# Nanobody replacements against ribosomal protein uL24

The target is bacterial large ribosomal subunit protein uL24.

Target sequence: MNVKKNDEVMVIAGKDRSTRGRPRRGRVLEVRADSDRIIVDGINTMRRAVRQTQRIRQAGIVESPGPIHVSNVMLVCPNCDAPTRVGHRVRSNGRKVRVCKKCGKDVDE

Starting nanobody, numbered sequentially rather than by an antibody scheme: QLQLVESGGGLVQAGGSMRLSCAASRNIIDYSMGWHRQAPGKQRELVAKISDTLTRYADSVKGRFTISRDNTKNTVYLQMNSLKVEDTAVYYCAAIDWFTGESYWGQGTQVTVSS

Structure prediction before any mutation:
């Protein structure tokens, strides 16, 4: 999966798709690799009712970001700030790192 | 096409402060904004950039410079404090379209720091 926790991504498809004047970008909070889904801060906000119980004095609505499919996003390069596809290269220490296809710089530190 | 115009540059003594402004010709809500600089004989380098609320700074300016944006005024600012002679350069405003990845540049404003 080419998306990692703490990446910035732009939503390019689905119900949260970015449009002019309403860009939808956010930081990846969680990656669910087995389902190809991610949680992005501020994206796909889901509302859940919290029932009043003896411990909870107020019933209410809680909002949190729900999962979206990784194919709905594009990485925002931390170096050039453009949405980008990534390539890979192998560093001298044998680590495989992501490379921004727009500016050519490593995405990973 | 987005047009960017820098202002606020000039001569300042070392240790002083200066605020640069970059006026955009249209709404900047769809853009990442940044400041770059080029000293004589050197390559243009990133100084600071801001997406929506996330900022990044060159190591040489961390703690001294602050980038901010005001989307209601279509303006980006660079507050430069504790200026050093090595900060002398032409400063360029840049914008990256979030949808296309295209970059746009201003014409630059000269900042000269004298000792």

Every structure and binding outcome here is a computed prediction, not a measurement.

## S32F

Is binding predicted to survive S32F intact?

Result: No, it weakens greatly. In CDR1 of the starting design, the first parent, S32 hydrogen-bonds to target R25 and rests against target D81. The mutant cannot be placed reliably on the target, suggesting that a phenyl ring is too bulky for this polar spot.

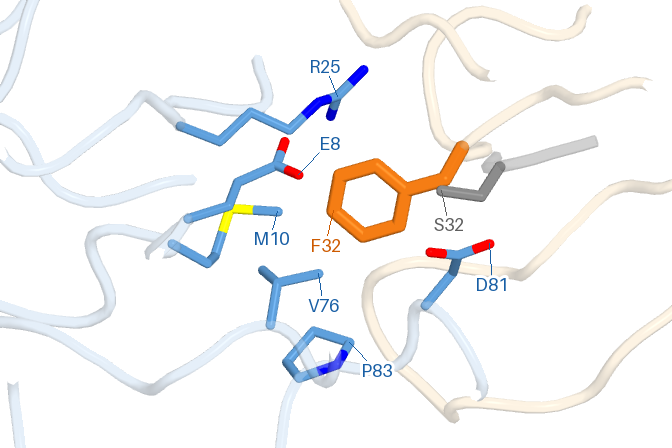
S32F near target E8, M10, R25, V76, D81 and P83, with the old side chain gray, the new one orange and target residues blue. These views use one predicted model apiece and draw its polar contacts as dashes; the text counts only contacts that most of the models share.

## F99I

Is the F99I mutant a stronger or weaker predicted binder than the parent?

Result: A weaker one. F99 in CDR3 lies against target M10, S18, T19, R20 and P23. The mutant's placement is uncertain, but the smaller, branched isoleucine probably cannot cover this broad patch as a flat ring does.

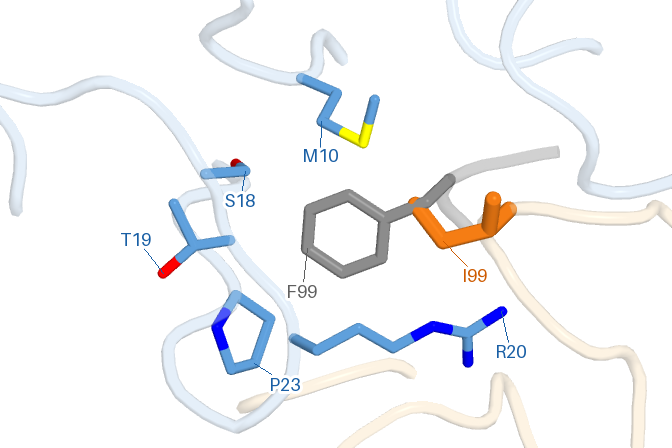
F99I with target M10, S18, T19, R20 and P23.

## Y31F

What verdict would you give Y31F for predicted binding?

Result: Neutral; it is about level, and the parent stays. Neither ring at this CDR1 position makes a lasting target contact, which may explain why the hydroxyl is dispensable.

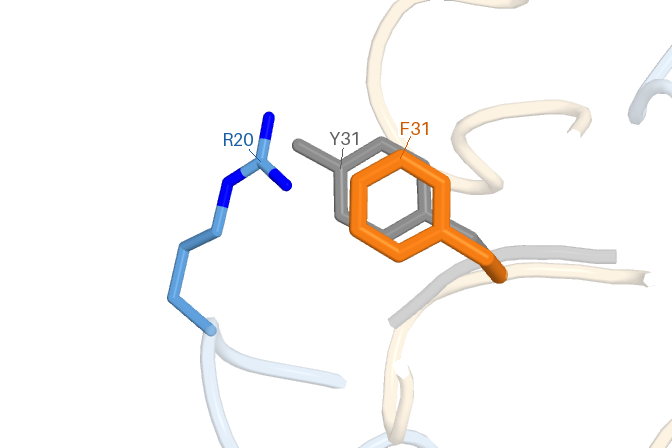
Y31F with target R20.

## S32H

With S32H, is modelled binding tightened or loosened?

Result: Loosened, and by a lot. The parent's serine contacts target R25 and D81, whereas the mutant finds no convincing binding position. Histidine can form hydrogen bonds, so size seems a likelier problem than lack of polarity.

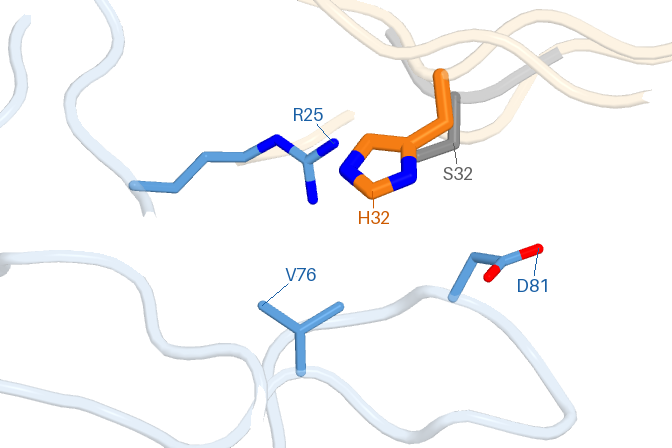
S32H with target R25, V76 and D81.

## S32D and S51Y

What impact do S32D and S51Y together have on predicted binding strength?

Result: It decreases sharply, and no dependable arrangement emerges. Aspartate would bring a negative charge beside target D81. Tyrosine would add bulk in CDR2, where S51 only grazes target E8 and R25. Either replacement, or both, could be responsible.

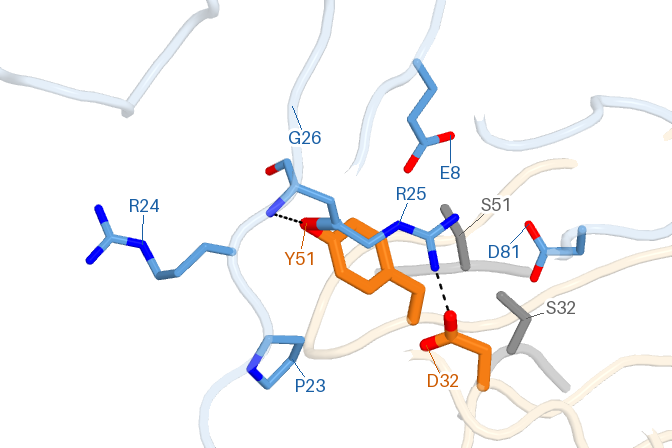
S32D and S51Y with target E8, P23, R24, R25, G26 and D81.

## L54F and W98L

Is binding predicted to survive L54F and W98L intact?

Result: Yes, and it improves, so this mutant becomes the parent. In CDR2, F54 settles against target E8, which leucine hardly reaches. In CDR3, L98 keeps tryptophan's contacts with target P23 and R25 using less bulk. Binder T53 also gains a hydrogen bond to target E8, while binder I96 loses touch with target A82. Better packing at either replaced position could contribute, and this pairing cannot separate them.

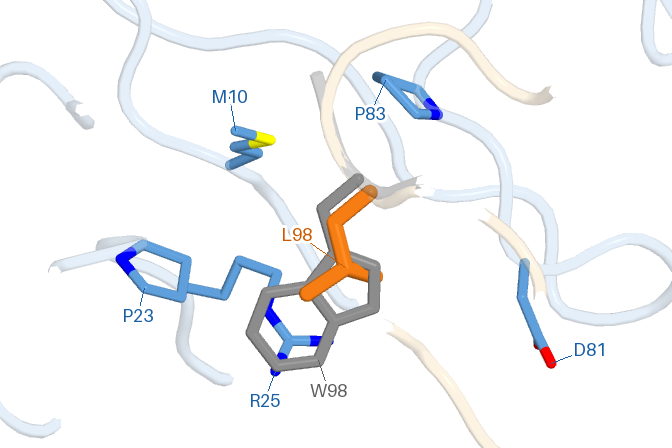
W98L with target M10, P23, R25, D81 and P83.

## S32T

Is the S32T mutant expected to bind more strongly or more weakly than the parent?

Result: Neither; it is about equivalent and is not kept. In this parent, S32 touches and hydrogen-bonds to target D81. Threonine retains the contact without the bond, suggesting that staying small matters more than that particular bond.

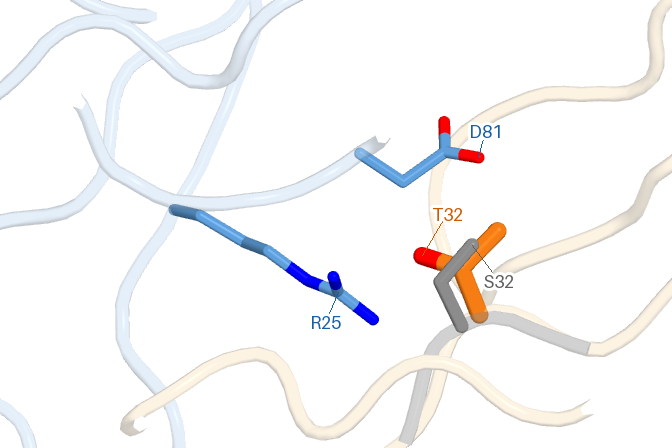
S32T with target R25 and D81.

## L98M

What verdict does L98M earn for predicted binding?

Result: Favourable; it goes up, and the mutant becomes the parent. Like leucine, M98 lies against target P23 and R25, but it also reaches target M10 and makes a backbone hydrogen bond to target R25. Its flexible, unbranched side chain may let the loop sit more snugly.

Elsewhere, target E8 gains a salt bridge with binder K49 and a hydrogen bond with binder S51, losing its bond to binder T53. Binder K49 gives up its bond to the backbone of target P78 and approaches the like-charged target R25. The gain may partly reflect this wider rearrangement.

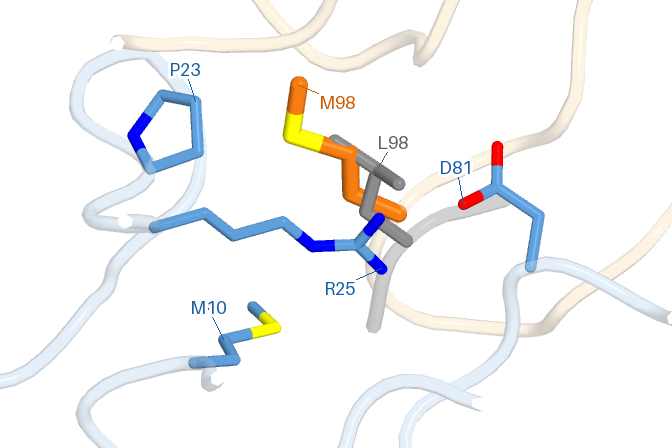
L98M with target M10, P23, R25 and D81.

## I96S

Does I96S tighten or loosen modelled binding?

Result: It tightens, by the look of it, and the mutant becomes the parent. Both side chains at this CDR3 position touch target D81, so the contacts do not explain the gain. A small polar residue may be a better neighbour for a carboxylate than a larger hydrophobic one.

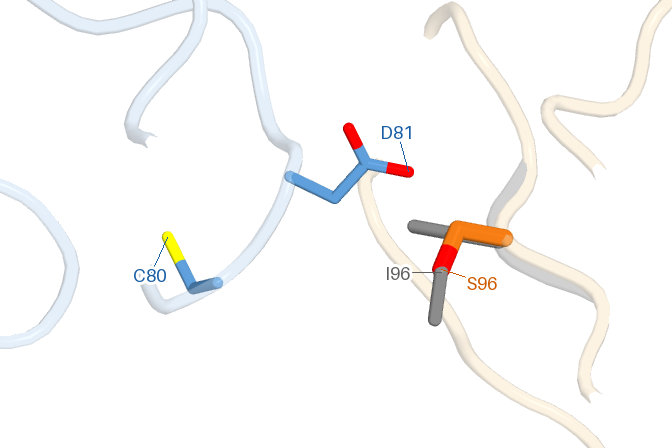
I96S with target C80 and D81.

## M98W

How does M98W affect predicted binding strength?

Result: It falls steeply. Tryptophan still meets target P23 and R25, but the backbone hydrogen bond to R25 disappears and the nanobody shifts. Binder K49 loses its salt bridges to target E8 and D81, although binder I29 gains contact with target P23. Restoring the original large ring appears to disturb how the neighbouring loops sit.

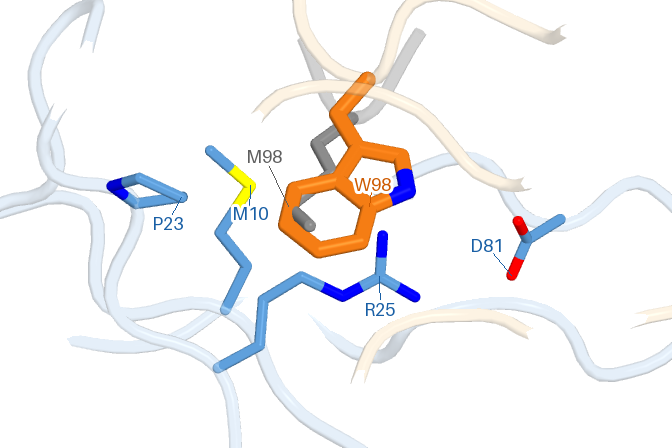
M98W with target M10, P23, R25 and D81.

## I29L

Does predicted binding come through I29L intact?

Result: Yes, roughly unchanged, and the parent stays. I29 in CDR1 rests on target G21, whereas leucine only brushes target G21 and P23. Close packing here seems to contribute little.

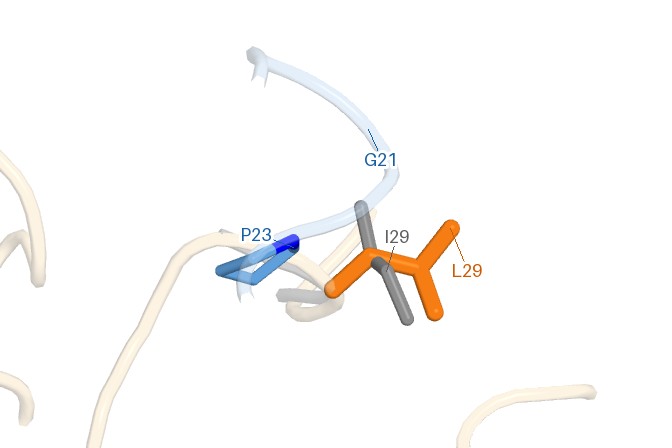
I29L with target G21 and P23.

## T53I

Which better describes the T53I mutant: a stronger predicted binder than the parent, or a weaker one?

Result: Neither; it is comparable and is not carried forward. T53 in CDR2 hydrogen-bonds to the backbone of target R25 and D41. Isoleucine has no hydroxyl and simply leans on target D41. That packing may offset the lost bonds, or they may be worth little.

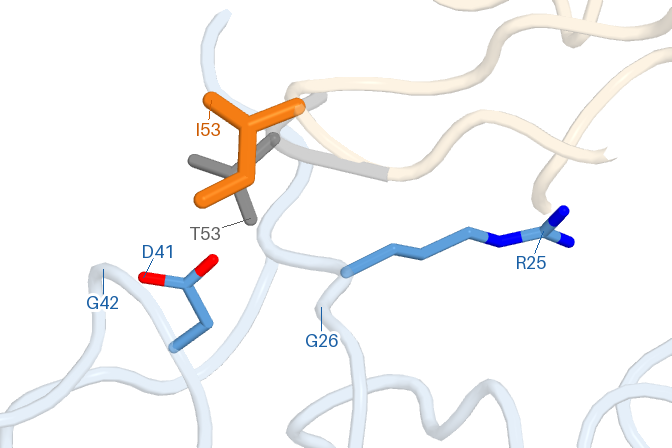
T53I with target R25, G26, D41 and G42.

## D52I

What is your verdict on D52I for modelled binding?

Result: Neutral; it is essentially flat, so the parent remains. D52 in CDR2 forms a salt bridge with target R24, touches target R25 and hydrogen-bonds to its backbone. Isoleucine instead lies along target P23, R24 and R25.

Binder K49 also swaps its salt bridge with target E8 for contacts with target P78 and D81, and binder T53 loses its bond to target R25. New packing plausibly compensates for lost polar contacts, since arginines offer hydrocarbon stems as well as charge.

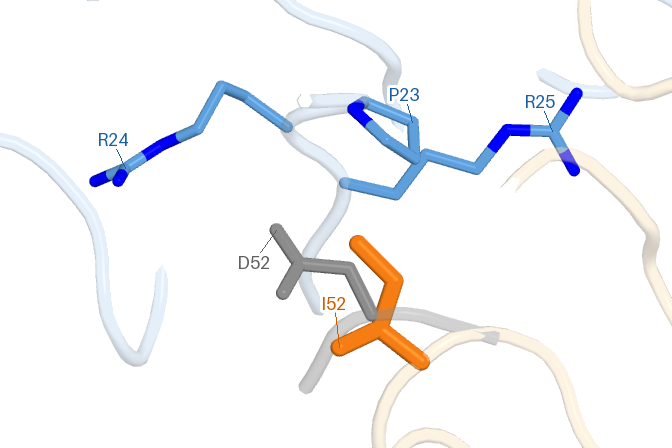
D52I with target P23, R24 and R25.

## M98F

With M98F, is binding expected to tighten or loosen?

Result: To loosen, considerably. Phenylalanine keeps contact with target P23 and R25 but lacks methionine's backbone hydrogen bond to R25. Despite some new contacts elsewhere, binder D52 also loses its bond to target R25, and binder K49 its salt bridge to target E8. As with tryptophan, a rigid ring seems to unsettle the surrounding polar network.

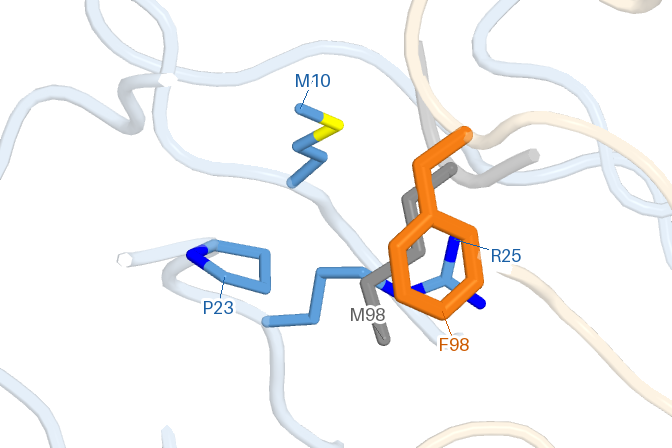
M98F with target M10, P23 and R25.

## D30N and D52P

What do D30N and D52P together do to predicted binding strength?

Result: It decreases. In CDR1, N30 still touches target R20 and bonds to the backbone of target G21, but the neutral amide loses aspartate's salt bridge to R20. Binder P52 makes no persistent contact, forfeiting those with target R24 and R25. Unlike isoleucine, proline offers no packing in return, though the decline cannot be assigned to either replacement alone.

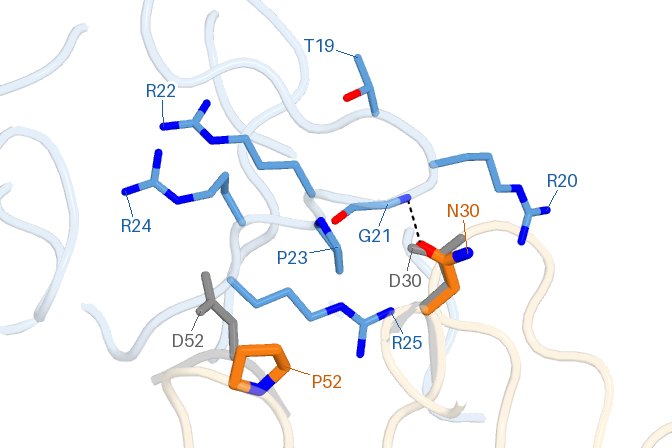
D30N and D52P with target T19, R20, G21, R22, P23, R24 and R25.

## S32N

Is binding predicted to survive S32N intact?

Result: No, it weakens greatly. Where serine hydrogen-bonds to target D81, asparagine touches that residue and bonds to its backbone and to target R25. However, binder K49 loses its salt bridge to target E8, and binder D52 its bond to the backbone of target R25. Even this modest enlargement may gain local bonds at the expense of the wider fit.

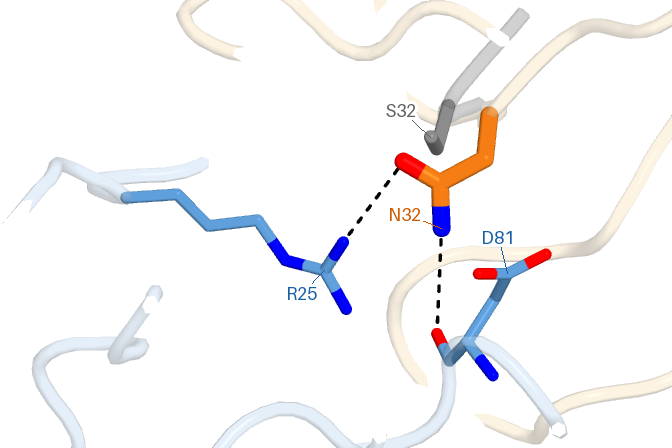
S32N with target R25 and D81.

## The resulting design and what uL24 wants

The best design carries L54F, I96S and W98M, the last reached through leucine. It is predicted to bind far better than the start, with a confidently modelled interface.

Final sequence: QLQLVESGGGLVQAGGSMRLSCAASRNIIDYSMGWHRQAPGKQRELVAKISDTFTRYADSVKGRFTISRDNTKNTVYLQMNSLKVEDTAVYYCAASDMFTGESYWGQGTQVTVSS

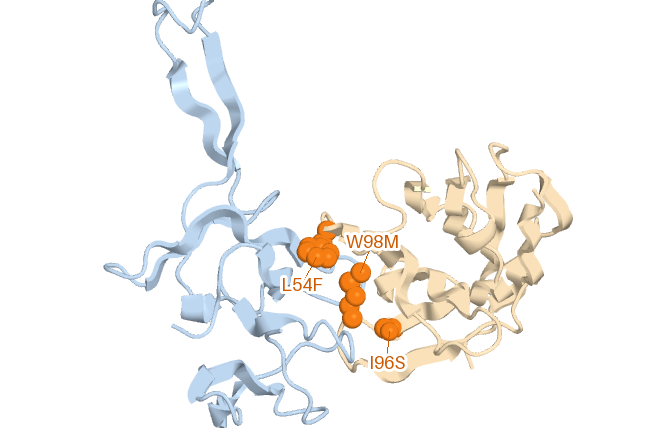
The whole final complex, with the target pale blue, the binder pale orange and side chains that differ from the start as orange spheres.

In the binder's CDR3, the predictions favor flexible methionine at 98 against target P23 and R25, phenylalanine at 99 across the patch around target M10 and R20, and serine over isoleucine at 96 beside target D81. In CDR1, they favor a small serine or threonine at 32.

Around these positions, the model pairs binder D30 and D97 with target R20, binder D52 with target R24, and binder K49 with target E8 and D81. Binder F54 covers target E8, G26 and R27, though its contribution is never isolated. Binder positions 29 and 31 tolerate conservative replacements, and 52 and 53 each accept isoleucine.

The predictions argue against rings or asparagine at binder position 32, tryptophan or phenylalanine at 98, isoleucine at 99, and the pairs S32D with S51Y and D30N with D52P.